Researcher: The target is an acyl-CoA thioesterase from Xanthobacter tagetidis: MERAQDSAGAPEPGAPVSLDIKVRFSDLDASGHLNNANIVKYIEEARILYYKTVTGMAIPRDLDHWVLAEILVSYRAVGRFDDDIRITIKVPWIKRSSAGWAFTLTRLADGALIAEGSGVHVHVDQATGRGSAIPDRWRQAILDHEGIATGAPAG

The starting binder is a nanobody, numbered sequentially along its chain: QVQLQESGGGLVQAGGSLRLSCAASGRIFGIFFMGWYRQAPGKERELVATIDSGGYAFYADSVRGRFTIARDNAKNTVYLQMNSLNPEDTAVYYCNARAFDFEEGGFLDYWGQGTQVTVSS

Folding the sequences together gives this model.
């Protein structure tokens, strides 16, 4: 049974957010491999894409309310000049003021896992610097996209 | 946190085909990759094919052109179509999912129980 119509352009719930980046010569470290610090920058670009496409955040304006509280990157294989790297990012959990991110980086040519990991972003009140509630419209957009149950946030 | 249920193995003549299925359940929203590995007696488990959540697939050289991996996101199921089978493809085939585990705070591999594929000459 096929639907008579659909919403053109609307993302399918659960579709992953991915960003493809080609490793440039300037992204290499002294050993000729993709610099570990640039992997963190690639992850940030994917996170920004997620915010724009899933929640509709105005970049950079709405980013003023978010701080990166922690990031863990496990480096599994080296990236090389001119590799095409796919960064895929998801939000496996969301609480009142914070959200957990998970990510992978793969080389498209052979599927090699370059890096993987997680991090925590915190929504903050700029006046106090303390965590504040994630606006409901962003929270709901993330929950719907990730297919996370709509019950109370995990404590 | 992720459970995997395989099906579709069996005995087949050389040159024949089989289709394996693997259904995922549990905390499936954290799955980044699903795939198939195989292990012949006395050998190490080896990659056959993987597919990311967006449908991008990778294949071991030994199966490229003969096997096709596909993902049905609505059913949380991944399929391995195996064509032109030869006796060297005989192995236990394991479904795998690599997912972020909220309780462990990291990525883990989840495995099915395996399904036997036997290719007779």
């Amino acid at each position: 049974m096929e639907r008579a119509q659909d919403s053109a352009g609307a993302p399918e719930p659960g579709a992953p957010v991915s960003l493809d980046i080609k490793v440039r010569f300037s992204d290499l470290d002294a050993s000729g491999h993709l610099n570990n610090a640039n992997i963190v920058k690639y992850i940030e670009e994917a996170r920004i894409l997620y915010y724009k496409t899933v929640t509709g955040m105005a970049i950079p304006r709405d980013l003023d309310h978010w701080v990166l509280a922690e990031i863990l990157v496990s480096y599994r294989a080296v990236g090389r000049f001119d590799d095409d790297i796919r960064i895929t990012i998801k939000v496996p959990w969301i609480k009142r003021s914070s959200a957990g991110w998970a990510f992978t980086l793969t080389r498209l040519a052979d599927g090699a896992l370059i890096a993987e990991g997680s991090g925590v972003h915190v929504h903050v009140d700029q006046a106090t610097g303390r965590g504040s509630a994630i606006p409901d419209r962003w929270r709901q957009a993330i929950l719907d996209h990730e297919g996370i149950a709509t019950g109370a946030p995990a404590g | 946190q992720v459970q995997l249920q395989e099906s579709g193995g069996g005995l087949v003549q050389a040159g024949g085909s089989l289709r394996l299925s693997c259904a995922a359940s549990g905390r499936i929203f954290g799955i980044f990759f699903m795939g198939w590995y195989r292990q012949a007696p006395g050998k190490e488990r080896e990659l056959v094919a993987t597919i990311d959540s967006g449908g991008y697939a990778f294949y071991a050289d030994s199966v490229r052109g003969r096997f096709t991996i596909a993902r049905d996101n609505a059913k949380n199921t991944v399929y391995l179509q195996m064509n032109s089978l030869n006796p060297e493809d005989t192995a236990v085939y394991y479904c795998n999912a690599r997912a972020f585990d909220f309780e462990e705070g990291g990525f883990l591999d989840y495995w099915g129980q395996g399904t036997q594929v036997t290719v007779s000459s």

Where does it sit?

Modeller: Across target strands bearing R86 to K90, A102 to T104 and E116 to S118, and on neighbouring loops. All structures and outcomes here are computed predictions, not measurements.

Researcher: The first step is I31→Y/F100→W. In CDR1, I31 makes a backbone hydrogen bond to target K90, while F100 in CDR3 rests against target P92, A102 and S118. What happens?

Modeller: Predicted binding is greatly reduced, and the variant has no reliable placement on the target. Both side chains grow, so crowding is plausible at either position. The starting design remains the current lead.

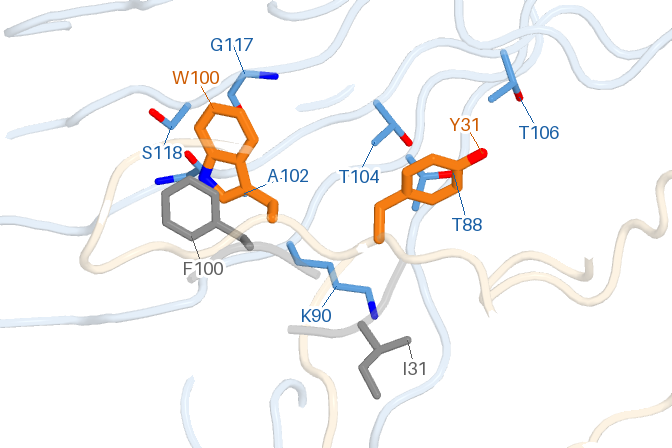
I31→Y/F100→W overlaid on the earlier pose near target K90, A102 and S118, with old side chains gray, new ones orange and target residues blue. The close-ups each come from a single predicted structure, whose polar contacts are dashed; some don't hold up in repeat predictions, and the text doesn't count them.

Researcher: Next is Y56→W/F107→D. Y56 in CDR2 lies against target L108 and hydrogen-bonds to its backbone. F107 in CDR3 covers target T104, E116 and G117.

Modeller: This is a far poorer predicted binder, with no dependable pose, so neither change is kept. Aspartate would put a negative charge beside target E116, and tryptophan lacks the tyrosine hydroxyl. Either could matter.

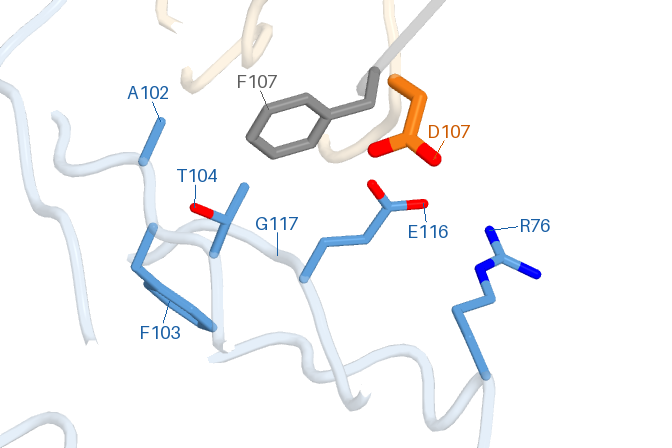
F107→D overlaid on the earlier pose near target T104, E116 and G117.

Researcher: What about F29→L/F33→Y/F58→L? In CDR1, F29 contacts target P92 and I148, and F33 contacts target T104 and L113. F58 in CDR2 meets target D110 and G111.

Modeller: The combination is predicted to weaken binding sharply and is dropped. No clear complex emerges, and with three contacting rings altered together, this step cannot say which is responsible.

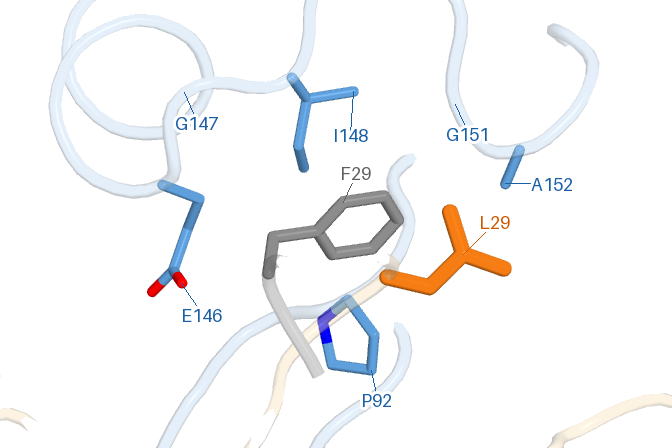
F29→L near target P92, G147 and I148.

Researcher: Then F33→I/F102→W. F33 sits on target T104 and L113, whereas F102 in CDR3 only grazes target W93 and A154.

Modeller: Predicted binding falls steeply, with no trustworthy pose, and the current lead stays. Branched isoleucine may fit poorly where a flat ring lay, though the bulkier tryptophan could also interfere.

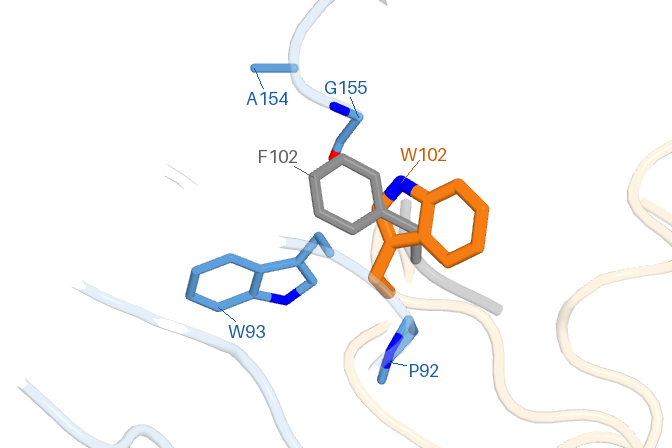
F102→W near target P92, W93 and A154.

Researcher: And F32→D/F58→I? F32 in CDR1 nestles among target T88, K90, A102, F103 and T104, and F58 lies on the target's D110–G111 loop.

Modeller: The pair is predicted to be very harmful and is discarded. The binder finds no settled position. Burying a small charged group in place of a broadly packed ring is probably costly, but isoleucine may contribute too.

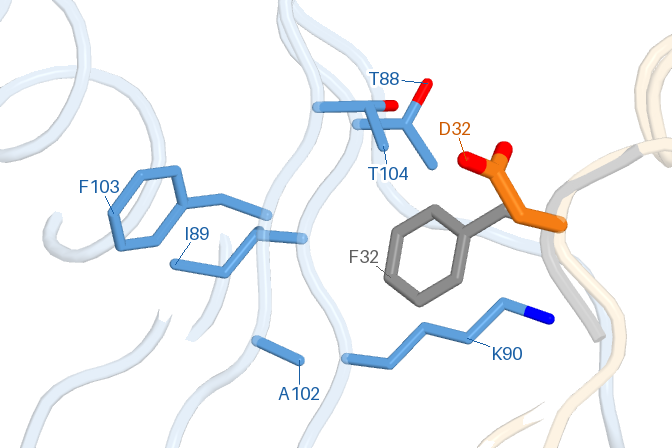
F32→D overlaid on the earlier pose near target T88, K90, A102 and T104.

Researcher: Consider Y56→A/R98→L. Y56 holds target L108. R98 in CDR3 forms a salt bridge with target E116, but is also near the like-charged target R76.

Modeller: This is predicted to diminish binding greatly, leaving no credible pose, so the current lead stands. Any relief from repulsion is presumably outweighed by losing the salt bridge, the ring at 56, or both.

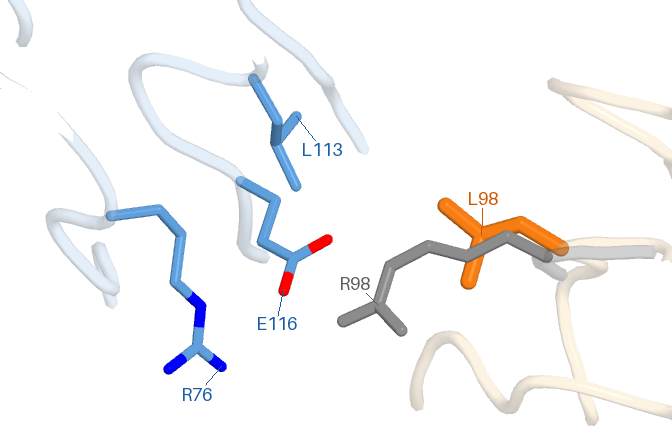
R98→L overlaid on the earlier pose near target R76, L113 and E116.

Researcher: Now F29→L/G106→K. F29 touches target P92 and I148, and G106 in CDR3 has no lasting target contact.

Modeller: Predicted binding is improved, and this becomes the current lead. L29 contacts target G147 and I148 and gains a backbone hydrogen bond to target K90. The smaller side chain may let CDR1 settle closer. K106 has no lasting contact either, but an indirect contribution is possible. Leucine at 29 is thus unlikely to explain the third step alone.

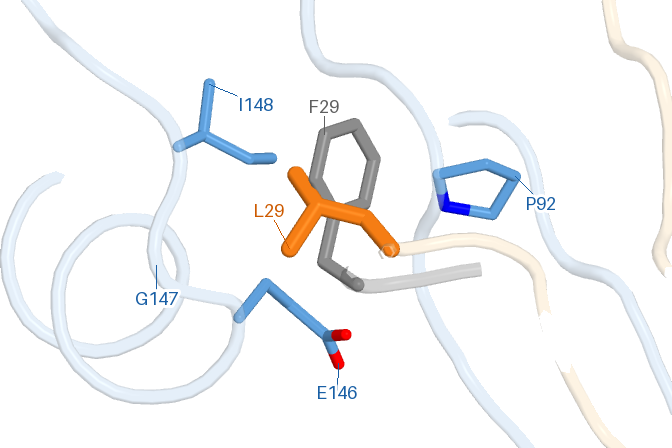
F29→L near target P92, G147 and I148.

Researcher: What of A57→Y/F58→R/R98→N? A57 in CDR2 makes no consistent contact, F58 meets target D110 and G111, and R98 pairs with target E116.

Modeller: It is a much poorer predicted binder, without a reliable pose, and none of it is kept. Removing R98's charge again accompanies a large loss, which hints that the salt bridge matters, although two bulky CDR2 changes confound that reading.

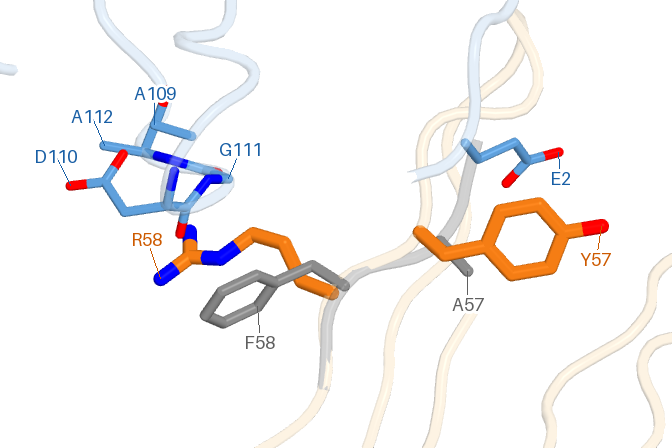
A57→Y/F58→R overlaid on the earlier pose near target A109, D110 and G111.

Researcher: Next, F32→Y/F107→Y. Both rings lie on the target's strands, F32 between T88, K90 and A102 to T104, and F107 over T104, E116 and G117.

Modeller: Predicted binding is sharply reduced, and the current lead is unchanged. The complex is too uncertain to read contacts from. Each change adds only a hydroxyl, so at least one site may lack room for it or a way to offset its burial.

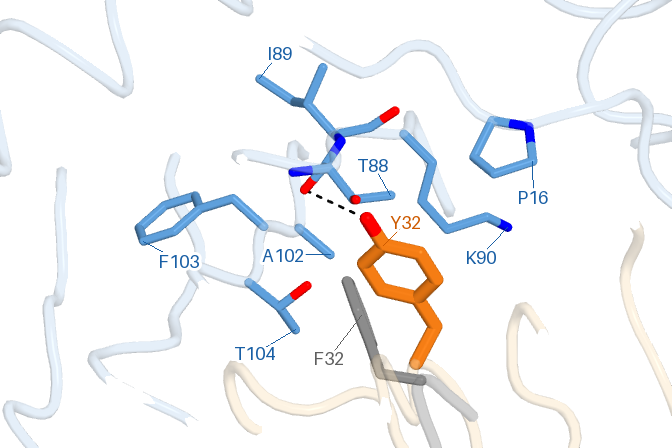
F32→Y near target T88, K90, A102 and T104.

Researcher: How about S53→G/Y56→F in CDR2? S53 leans on target P16, and Y56 both packs against and hydrogen-bonds to target L108.

Modeller: The pair is predicted to be harmless but brings no gain, so it is not adopted. G53 merely brushes target P16, and F56 keeps the L108 packing without the hydrogen bond. That suggests the hydroxyl is dispensable here.

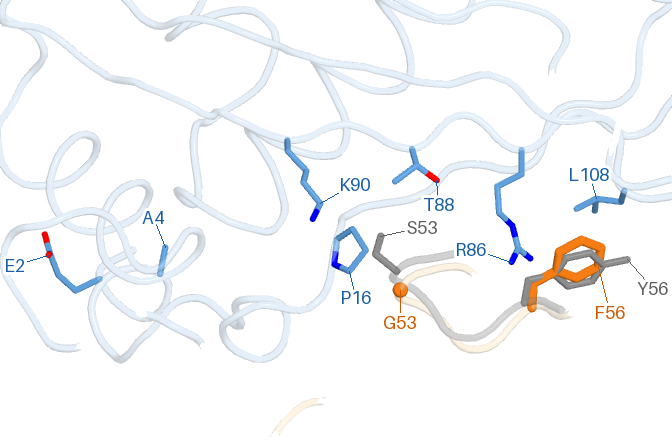
S53→G/Y56→F near target P16, R86 and L108.

Researcher: Then L29→H/G30→Q/D52→W. L29 contacts target G147 and I148 and bonds through its backbone to target K90, which G30 in CDR1 scarcely reaches. D52 in CDR2 forms a salt bridge with target R86.

Modeller: These changes are predicted to weaken binding severely and are dropped. No convincing pose remains. Tryptophan replaces a charge pair with bulk, and histidine makes a greasy contact more polar, but their effects cannot be separated from glutamine's.

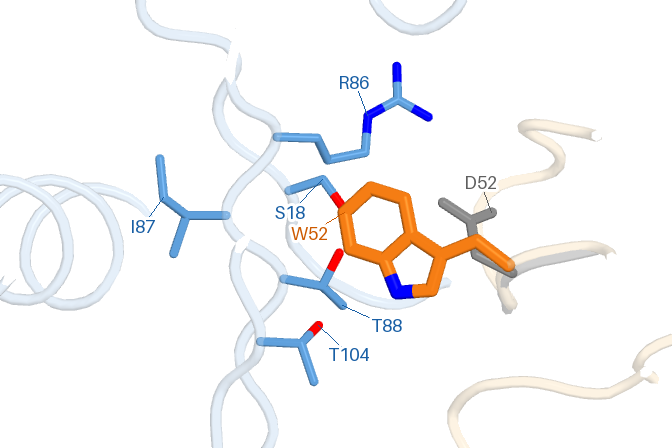
D52→W overlaid on the earlier pose near target R86, T88 and T104.

Researcher: And R27→Y/G30→M in CDR1? R27 has no stable target contact, and G30 only skims target K90.

Modeller: This is predicted to strengthen binding, and it becomes the current lead. Y27 rests on target Q5, M30 reaches target A4, K90, V91 and P92, and the binder's L29 picks up target S7. The gain probably comes from new packing where little existed, including against the target's N-terminal stretch, though the credit cannot be divided.

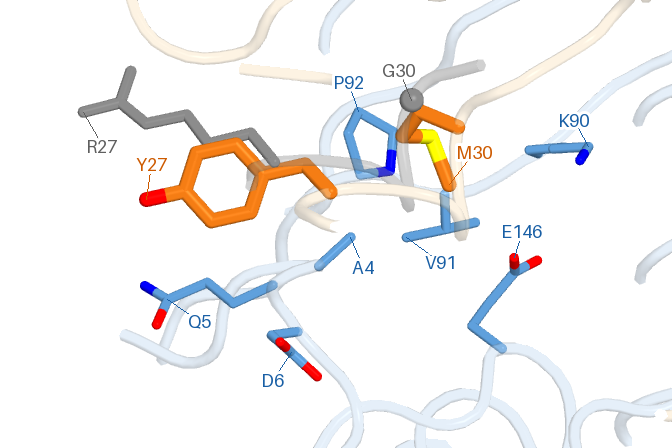
R27→Y/G30→M near target A4, Q5, K90, V91 and P92.

Researcher: Now Y56→F/F107→Y. Y56 currently touches target R86 and L108, with its hydrogen bond to the latter. F107 covers target F103, T104, E116 and G117.

Modeller: Predicted binding is greatly reduced, so the current lead stays. Y107 hydrogen-bonds to the backbone of target F103 and G117, while F56 keeps only its L108 packing. Elsewhere, the binder's Y27 and L29 lose target A4, Q5 and S7. Y56→F was tolerated earlier and F107→Y has twice accompanied a large loss, so suspicion falls on Y107. Its new bonds may come at the price of a shifted fit.

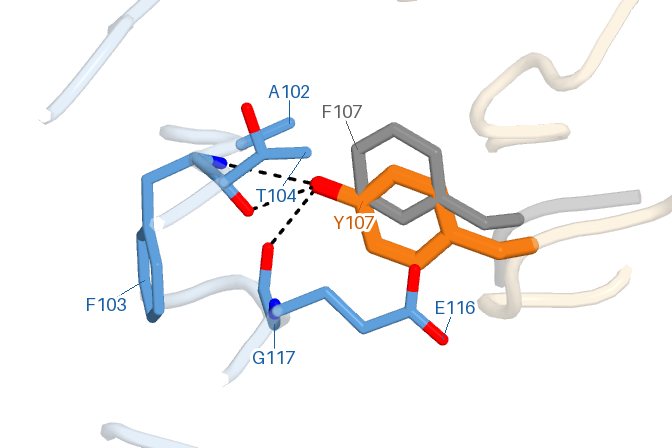
F107→Y near target F103, T104, E116 and G117.

Researcher: What about F58→L/G105→R/L108→Y? F58 lies on target D110 and G111. In CDR3, G105 hardly touches target S118, and the binder's own L108 has no regular contact.

Modeller: This is a better predicted binder and takes over as the current lead. R105 forms a salt bridge with target E70, a plausible source of the gain, though it is not isolated. L58 retains target D110, and Y108 makes no regular contact. The binder's F102 gains target P92, while its F107 loses target F103. With leucine now tolerated at both 29 and 58, F33→Y becomes the main suspect in the third step.

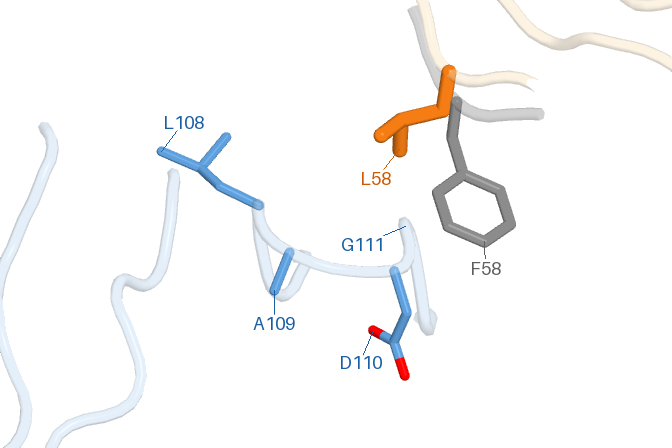
F58→L near target L108, D110 and G111.

Researcher: Next is I31→W/Y56→F. I31 has its backbone hydrogen bond to target K90, and Y56 packs on and bonds to target L108.

Modeller: The pair is predicted to diminish binding greatly and is not kept. W31 preserves the backbone bond, F56 still contacts target L108, and the binder's E103 gains a salt bridge with target R3. However, L29 loses its bond to target K90, and S53 leaves target P16. A large ring at 31 may displace its neighbours, which would fit the earlier I31→Y result, although Y56→F could contribute.

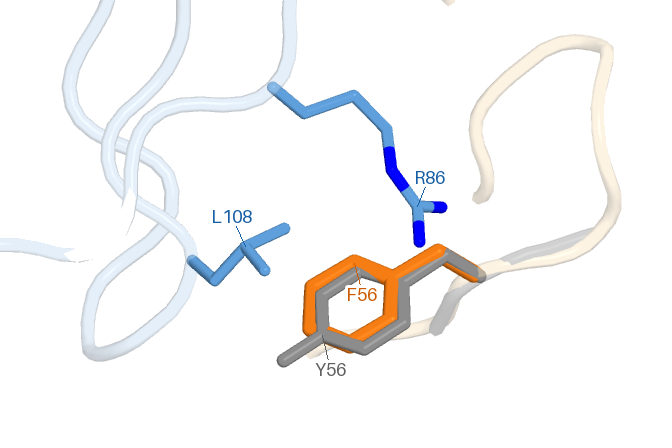
Y56→F near target R86 and L108.

Researcher: Which design is best overall?

Modeller: The current lead, carrying R27→Y/F29→L/G30→M/F58→L/G105→R/G106→K/L108→Y. It is a far better predicted binder than the start, with a confidently modelled interface. Its sequence is: QVQLQESGGGLVQAGGSLRLSCAASGYILMIFFMGWYRQAPGKERELVATIDSGGYALYADSVRGRFTIARDNAKNTVYLQMNSLNPEDTAVYYCNARAFDFEERKFYDYWGQGTQVTVSS

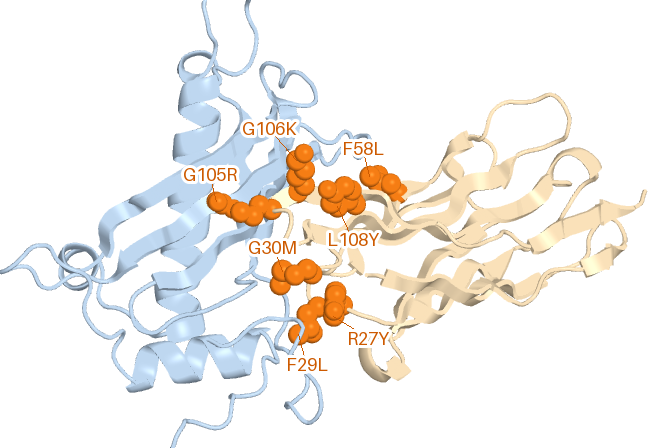
The final complex, with the target pale blue, the binder pale orange and side chains that differ from the start as orange spheres.

Researcher: So what does this target want from a binder?

Modeller: The predictions favor a hydrophobic core of phenylalanines at binder positions 32, 33, 100 and 107, lying on the strands around target A102, T104 and G117. Around it, they favor complementary charges: binder D52 against target R86, R98 against E116, and R105 against E70.

In CDR1, they favor tyrosine at 27, leucine at 29 and methionine at 30, covering the target's N-terminal stretch and K90 to P92, with the backbones of binder 29 and 31 bonded to K90. In CDR2, they favor tyrosine at 56 against target L108, although phenylalanine was tolerated once, and leucine suffices at 58.

They disfavor large rings at 31, removing the salt bridges at 52 and 98, and adding charge, hydroxyls or bulk to the core phenylalanines. Every step combined changes, so these position-level preferences are inferences. The predicted gains came from leaving the core intact and adding contacts around its edge.